Fitting a helical minibinder to a PadR-family regulator

A tyrosine stood out from one helix of the target, with the starting binder's aromatic side chains gathered around it. Farther along the site lay a tryptophan and a cluster of arginines. The target was a DNA-binding transcriptional regulator of the PadR family, from Actinomycetes, and the binder was a 71-residue minibinder.

Target sequence: MSKRPVNVGEWPEPVPAGPAARLRRELARGTTELAVLSVLASQRRYGYELMKRLGQAGGGVLEIKEGTLYPLLHRLEDAGLITAAWEAEGRSRPRKYYSITPEGRAHLAVLRAEWAALVEAMGHLLDEEPT

Starting binder: PSEEEIVREIFEEKRRRAKEWLLEQIRKILEDESLSDEEKKFKIGYAKFIYEGELNKLDDEEDEILEKLRQ

This is the structural model for those sequences.
């Protein structure tokens, strides 16, 4: 069965870039919550600081934009996993700080365990020795 | 005006432009009849999140320049 020619008017979604970009995108989607909670578990942070930390620690592999981060922060706050508060810290303009809650730390512990299990399983699969 | 006063004035202009952008986004969101009240609230929250990030970036940049001027 031959495939239809691709044309702009019938394209349901953009074609993904190469396999590395696709994998990175899928991994980011599955790990952003883990990454955000991990960064907030180390200390409370305001939004810009959180963005910078994710970019630095991600080493270019985790590219988290405001359009992805804000809906996640909103959902995490609604779920009680983080809180937000305005604090001045001696500045004339206060900053909105995000803090992980005890429920958030418990949720993070579960996510970390799942990640560790995945890393172990993939390590075995990727390193399978020929017989 | 001093070098410090000039720097502060430049950054206040940048903050004014960021505020103007935010107000325009809010206006566009409120006028969008395709959005529910809940969707408008969410989108306004997102625009504010972006704006706050820009202000914090500008604060860091300004502080860095002013610190160098004091050396």
């Amino acid at each position: 069965m031959s495939k239809r020619p691709v044309n702009v008017g019938e394209w349901p979604e953009p074609v993904p870039a190469g396999p590395a970009a696709r994998l990175r995108r899928e991994l980011a989607r599955g790990t952003t919550e883990l990454a955000v909670l991990s960064v907030l578990a180390s200390q409370r942070r305001y939004g810009y600081e959180l963005m910078k930390r994710l970019g630095q620690a991600g080493g270019g592999v985790l590219e988290i934009k405001e359009g992805t981060l804000y809906p996640l922060l909103h959902r995490l706050e609604d779920a009680g996993l983080i809180t937000a508060a305005w604090e001045a810290e001696g500045r004339s303009r206060p900053r909105k700080y995000y803090s992980i809650t005890p429920e958030g730390r418990a949720h993070l512990a579960v996510l970390r365990a799942e990640w560790a299990a995945l890393v172990e399983a993939m390590g075995h699969l990727l390193d399978e020795e020929p017989t | 005006p001093s070098e410090e006063e000039i720097v502060r004035e430049i950054f206040e202009e940048k903050r004014r432009r960021a505020k103007e952008w935010l107000l325009e986004q809010i206006r566009k969101i409120l006028e969008d009849e395709s959005l529910s009240d809940e969707e408008k609230k969410f989108k306004i929250g997102y625009a504010k999140f972006i704006y706050e990030g820009e202000l914090n970036k500008l604060d860091d940049e300004e502080d860095e320049i002013l610190e160098k001027l004091r050396q």

The binder's second helix lay along the site, with Phe42, Tyr46 and Phe49 against the target's Tyr70 and its later, acidic turns facing the target's Lys52, Arg91, Arg93 and Arg95. A script chose the substitutions, and each trial was compared with the best design so far, called the working design. All structures and changes in binding came from computation, not experiment.

In the first trial, Arg16 to Lys, Lys48 to Glu, Asn56 to Ser and Asp60 to Glu were together predicted to strengthen binding. Binder positions 16 and 48 made no lasting contact. Ser56 packed less widely than the asparagine but hydrogen-bonded to the target's Arg93 as well as Arg95. The longer Glu60 kept the salt bridge to target Lys52 and added a hydrogen bond to target Tyr48. The binder also shifted, taking its Arg15 away from the like-charged Arg93. No single substitution could be credited, and all four entered the working design.

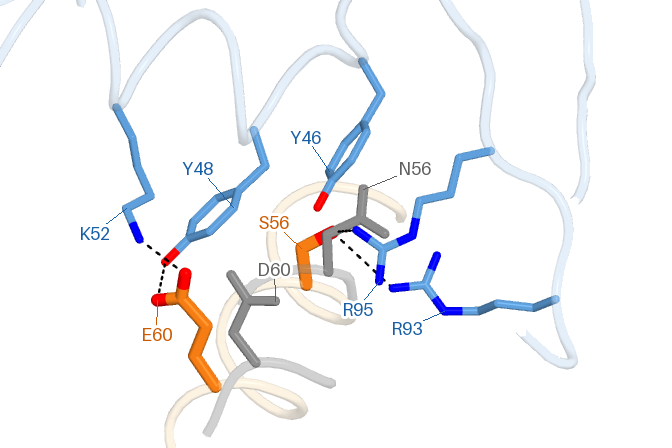
Asn56 to Ser and Asp60 to Glu, with old side chains gray, new ones orange, and target Tyr46, Tyr48, Lys52, Arg93 and Arg95 blue. In every panel, a dashed line is a polar contact in that particular model; the text goes by what most predictions agree on, which may be fewer bonds.

What Phe49 to Tyr did to predicted binding was weaken it. The phenylalanine had nestled among the target's Gly47, Glu66, Leu69, Tyr70, Leu73 and Tyr98. The tyrosine kept only Gly47 and Tyr70, and the binder's Tyr46 lost hold of target Glu66 and Gly67. This largely nonpolar pocket seemed to have no place for a hydroxyl.

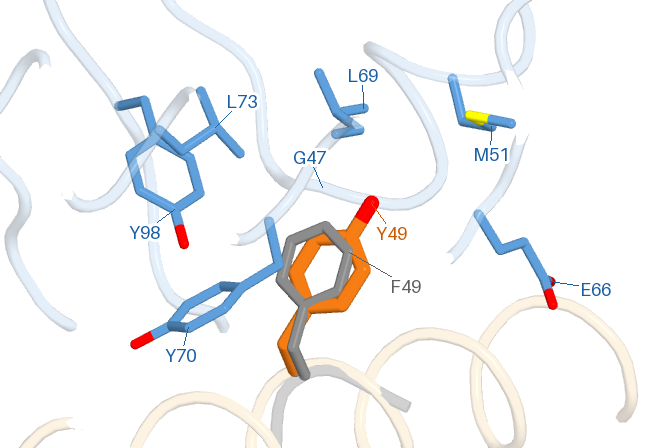
Phe49 to Tyr among target Gly47, Glu66, Leu69, Tyr70, Leu73 and Tyr98.

Phe42 to Lys, Tyr46 to Glu and Ser56 to Met came next: probably a far worse binder. The variant could not be placed reliably on the target. Charges had replaced both rings flanking target Tyr70, and methionine could not supply the serine's hydrogen bonds, so any of the three may have contributed.

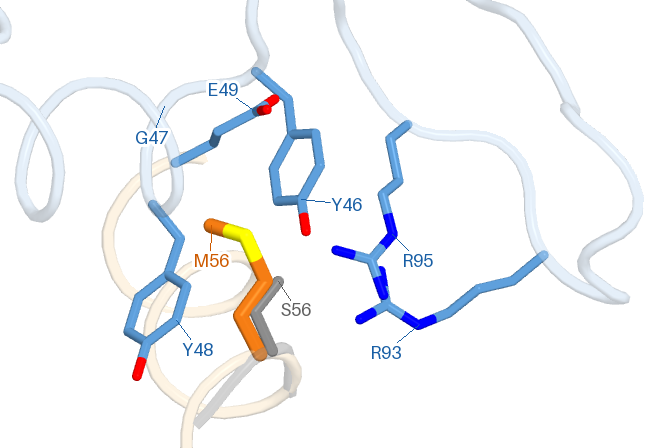
Ser56 to Met, laid onto the earlier pose, near target Tyr46, Tyr48, Arg93 and Arg95.

Tyr46 to Val was predicted to weaken binding. The binder's tyrosine had covered target Glu66, Gly67 and Tyr70 and hydrogen-bonded to the Gly67 backbone, whereas valine reached only Tyr70. Glycine leaves a flat patch on a helix, which a broad ring probably covers better than a short, branched side chain.

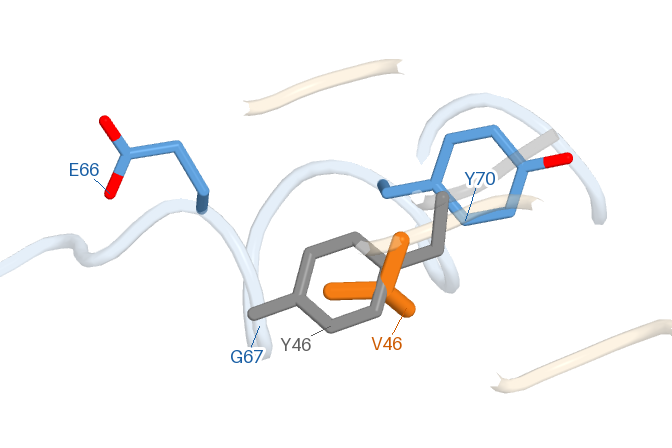
Tyr46 to Val beside target Glu66, Gly67 and Tyr70.

What Phe42 to Tyr, Leu55 to Tyr and Asp59 to Ser did to computed binding was leave it about as it was. Tyr42 still met target Tyr70 and His74, though not Pro71, and Tyr55 leaned on target Arg93 as leucine had. Ser59 gave up the salt bridges to Arg93 and Arg95, with no net cost evident in this combination. The working design stayed unchanged.

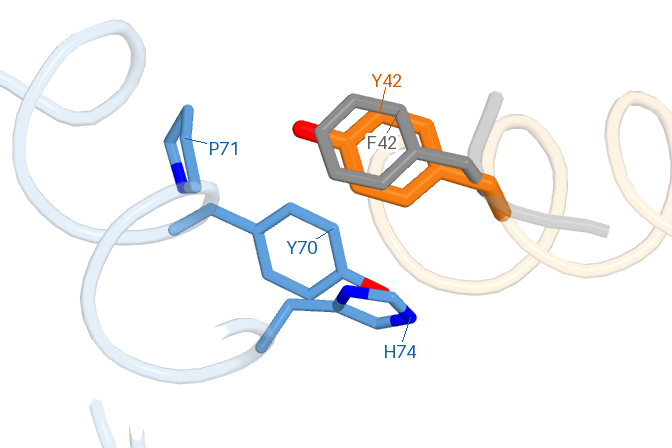
Phe42 to Tyr beside target Tyr70, Pro71 and His74.

The forecast for Phe42 to Thr, Gly45 to Leu and Lys57 to Val was a much worse binder. No trustworthy pose emerged. Threonine removed the ring lying on target Tyr70, Pro71 and His74, leucine added bulk where glycine had grazed Tyr70, and valine shortened a side chain resting on target Tyr48. Their effects could not be separated.

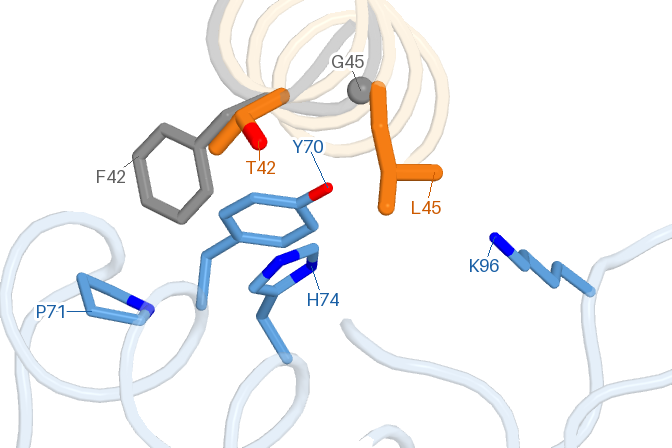
Phe42 to Thr and Gly45 to Leu, laid onto the earlier pose, near target Tyr70, Pro71 and His74.

Phe42 to Ser, Tyr46 to Phe and Leu55 to Gln were expected to weaken binding. Phe46 preserved the tyrosine's packing without its hydrogen bond, and Gln55 still lay against target Arg93. Ser42, however, only brushed target Tyr70 and left Pro71 and His74 uncovered. That lost surface was a plausible cause, though not an isolated one.

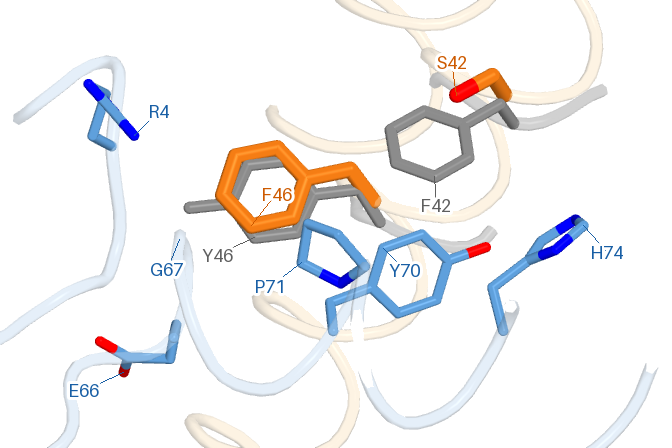
Tyr46 to Phe and Phe42 to Ser near target Glu66, Gly67, Tyr70, Pro71 and His74.

The effect of Ser56 to Glu on predicted binding was to leave it about the same. Glutamate formed salt bridges with the target's Arg93 and Arg95, but the binder's Asp59 lost its own bridge to Arg95. The two acids may have competed for one partner. Serine stayed.

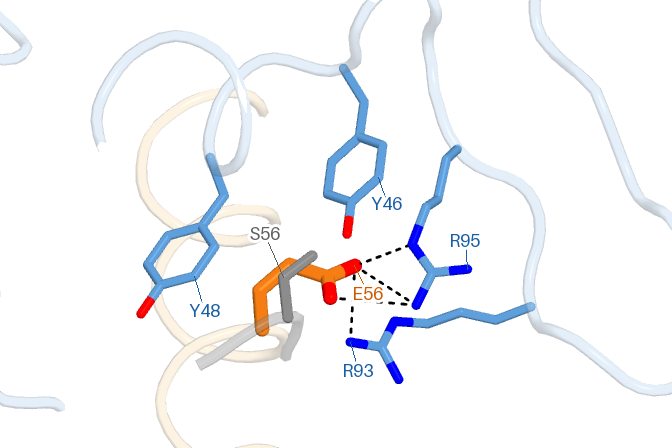
Ser56 to Glu among target Tyr46, Tyr48, Arg93 and Arg95.

Phe42 to Met, Phe49 to Asn, Glu52 to Leu and Glu60 to Asp followed: probably a far poorer binder. Its position on the target was uncertain. A small polar residue had replaced the pocket-filling Phe49, and leucine could not reproduce Glu52's salt bridge to target Arg93. Both were likely suspects among the four.

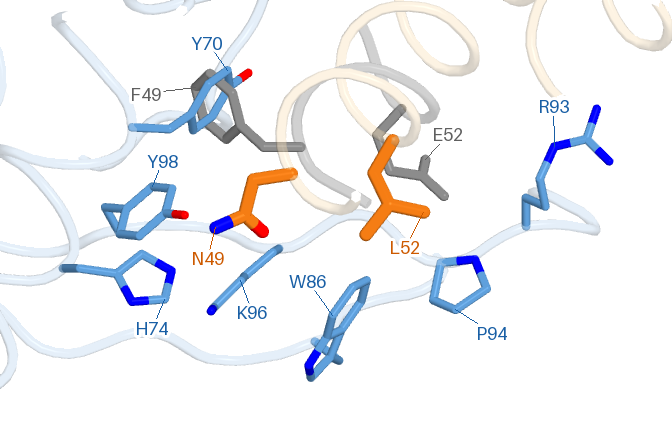
Phe49 to Asn and Glu52 to Leu near target Tyr70, Trp86, Arg93 and Tyr98.

Asp59 to Thr was predicted to loosen binding. The aspartate had paired with the target's Arg93 and Arg95, while threonine found no stable partner. Lost charge pairing was the obvious explanation, but serine had been tolerated here alongside other substitutions. Those may have compensated, or threonine's branched side chain may have suited the helix less well.

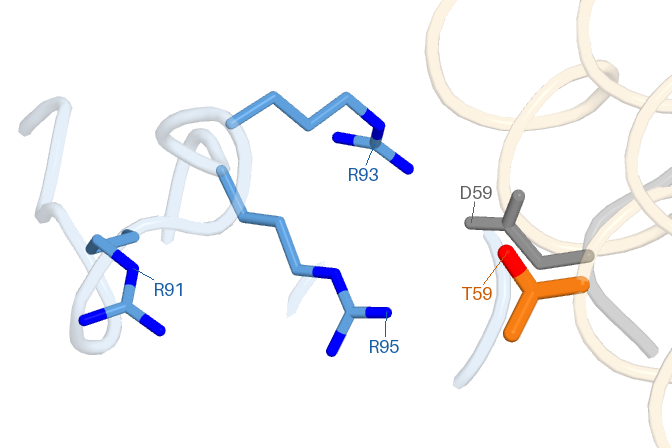
Asp59 to Thr near target Arg91, Arg93 and Arg95.

What Glu52 to Gly did to modelled binding was weaken it. The glutamate had rested on target Trp86 and paired with target Arg93, and glycine did neither. The binder's Leu55 and Ser56 also lost Arg93, suggesting that Glu52 helped hold this flexible arginine in place. Glycine may have softened the helix too.

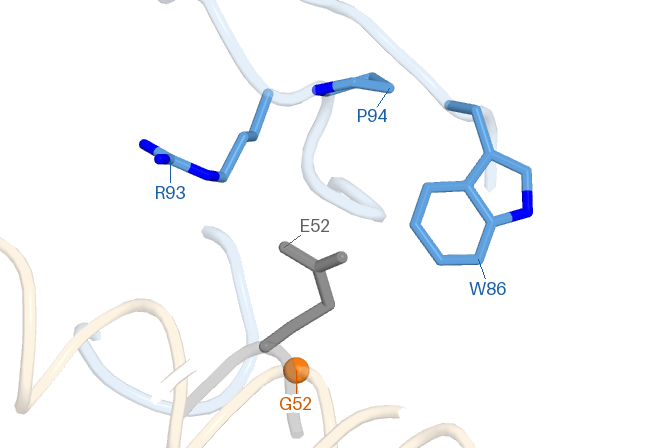
Glu52 to Gly beside target Trp86, Arg93 and Pro94.

The prediction for Gly53 to Asn was a better binder. Glycine had hardly reached target Tyr48. Asparagine packed against the target's Tyr48 and Glu66 and hydrogen-bonded to both, in Tyr48's case through the backbone. Its amide, which can both donate and accept hydrogen bonds, apparently suited this polar gap. Asn53 joined the working design.

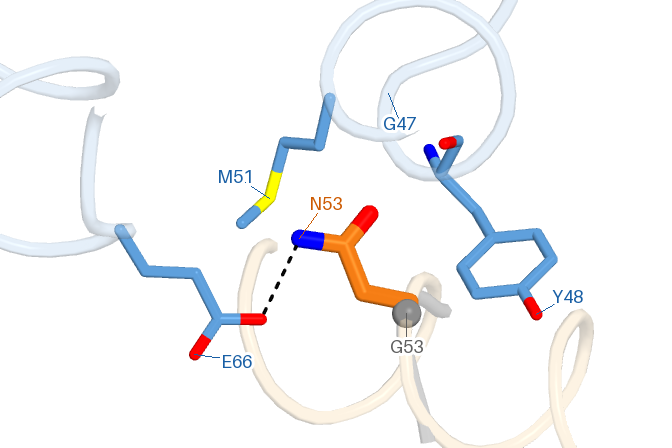
Gly53 to Asn among target Gly47, Tyr48, Met51 and Glu66.

Arg17 to Tyr, Phe42 to Leu, Tyr46 to Met and Leu55 to Phe were computed to weaken binding. Position 17 stayed off the target, and Phe55 kept the contact with target Arg93. Leu42 lost target Pro71, while Met46 picked it up but lost target Glu66 and the bond to Gly67. The pose moved, and the binder's Ser56 and Asp59 both let go of Arg93. Hydrophobic bulk alone did not seem to replace the rings.

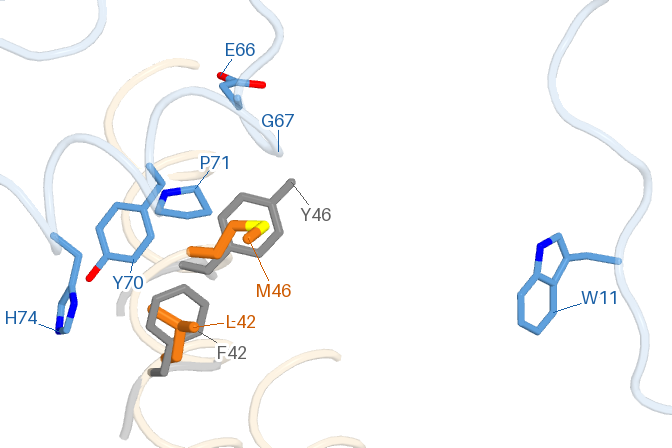
Tyr46 to Met and Phe42 to Leu near target Glu66, Gly67, Tyr70, Pro71 and His74.

What Gly45 to Leu, Tyr46 to Trp and Glu60 to Ile did to expected binding was reduce it. Leu45 packed on target Tyr70, and Trp46 covered target Gly67, Tyr70 and Pro71 while bonding to the Glu66 backbone. Ile60, though, gave up the hydrogen bond to target Tyr48 and the salt bridge to target Lys52. These losses may have outweighed the added packing.

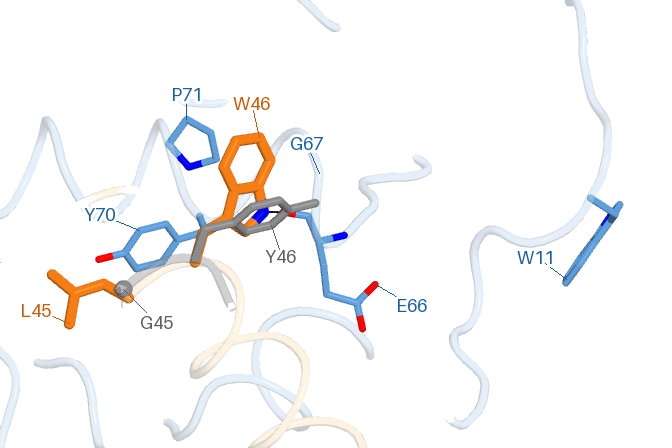
Tyr46 to Trp and Gly45 to Leu near target Glu66, Gly67, Tyr70 and Pro71.

Glu9 to Ala, Ala47 to Val and Ile50 to Val came next: probably a better binder. Binder positions 9 and 47 made no persistent contact, Val50 touched target Glu66 as isoleucine had, and the binder's Tyr46 lost its hydrogen bond to target Gly67. The contacts did not explain the gain. All three were carried into the working design.

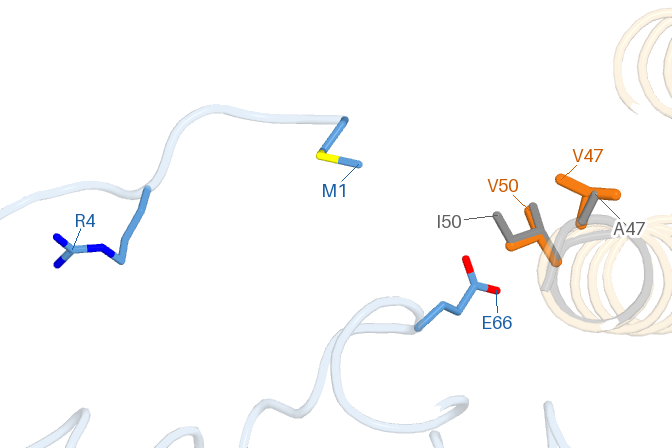
Ile50 to Val and Ala47 to Val with target Met1, Arg4 and Glu66.

Phe42 to Met, Glu52 to Val, Asn53 to Ala and Asp59 to Trp were predicted to weaken binding greatly. Met42 retained the ring's partners, Val52 still met target Trp86, and Trp59 lay on target Arg93. But the salt bridges from binder positions 52 and 59 vanished, as did Asn53's hydrogen bonds. A new bridge from the binder's Asp63 to Arg93 evidently did not make up for them.

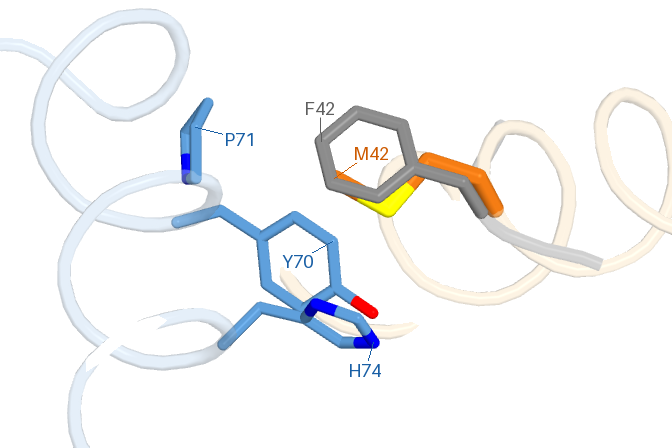
Phe42 to Met beside target Tyr70, Pro71 and His74.

What Tyr46 to Ile, Glu52 to Gly, Asp59 to Thr and Glu60 to Ala did to predicted binding was weaken it sharply. Ile46, like valine earlier, reached only target Tyr70. The other three removed the acids paired with target Lys52, Arg93 and Arg95, and the pose shifted. Two of these substitutions had already been unfavorable alone, and the losses probably accumulated.

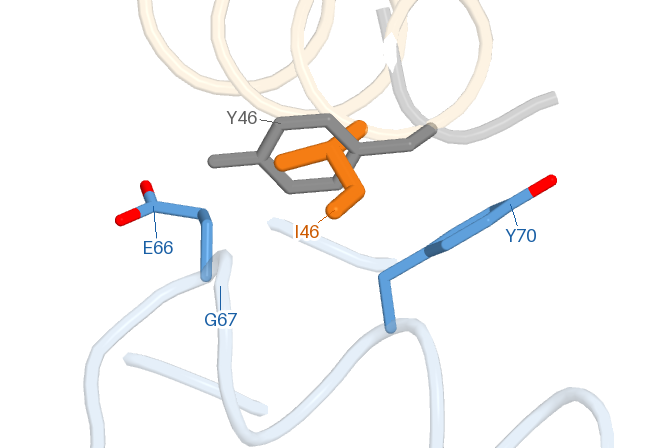
Tyr46 to Ile beside target Glu66, Gly67 and Tyr70.

The forecast for Gly45 to Pro, Val50 to Ile and Glu52 to Ile was a far worse binder. Ile50 still touched target Glu66. Ile52 kept target Trp86 but lost the salt bridge and backbone hydrogen bond to Arg93. Pro45 only skimmed target Tyr70, and proline may have distorted the helix, since the binder's Phe42 and Phe49 lost target His74 and Gly47, respectively.

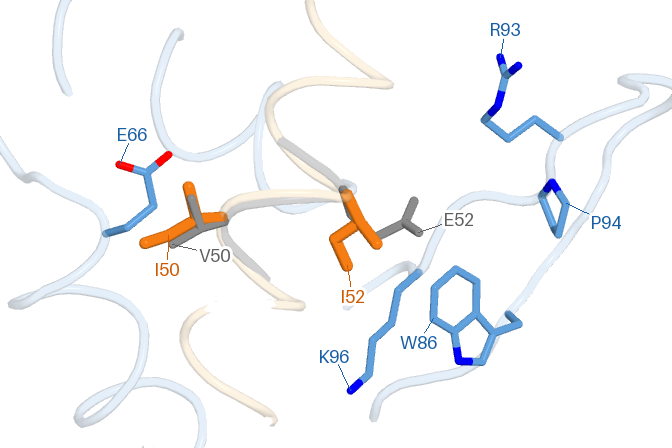
Glu52 to Ile and Val50 to Ile near target Glu66, Trp86 and Arg93.

The best design overall combined Glu9 to Ala, Arg16 to Lys, Ala47 to Val, Lys48 to Glu, Ile50 to Val, Gly53 to Asn, Asn56 to Ser and Asp60 to Glu. It was predicted to bind far better than the start, with a confidently modelled interface.

Final binder: PSEEEIVRAIFEEKRKRAKEWLLEQIRKILEDESLSDEEKKFKIGYVEFVYENELSKLDEEEDEILEKLRQ

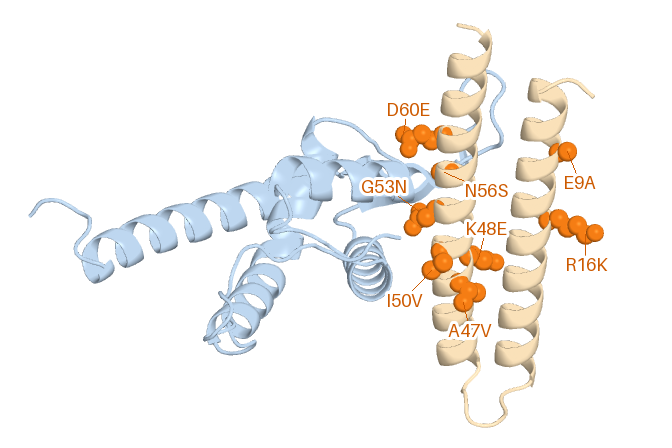
The final complex, with the target pale blue, the binder pale orange and side chains differing from the start as orange spheres.

The predictions favored a helix with an aromatic stretch followed by a polar, acidic one. Around the target's Tyr70, they favored phenylalanine at binder position 49, in the pocket by Leu69, Leu73 and Tyr98, a broad ring at 46 over Gly67, and another ring at 42 over Pro71 and His74. In the middle, Asn53 linked the target's Tyr48 and Glu66, the only gain traced to a single substitution. Beyond it, the binder's Glu52 and Asp59 paired with the target's arginines, serine or glutamate served at 56, and Glu60 reached the target's Tyr48 and Lys52.

The predictions argued against a hydroxyl on the ring at 49, short branched side chains at 46, glycine at 52 and threonine at 59. With less certainty, because they were tried only in combination, they also disfavored small or charged residues at 42, proline at 45, and nonpolar replacements for the acids facing the target's basic side chains.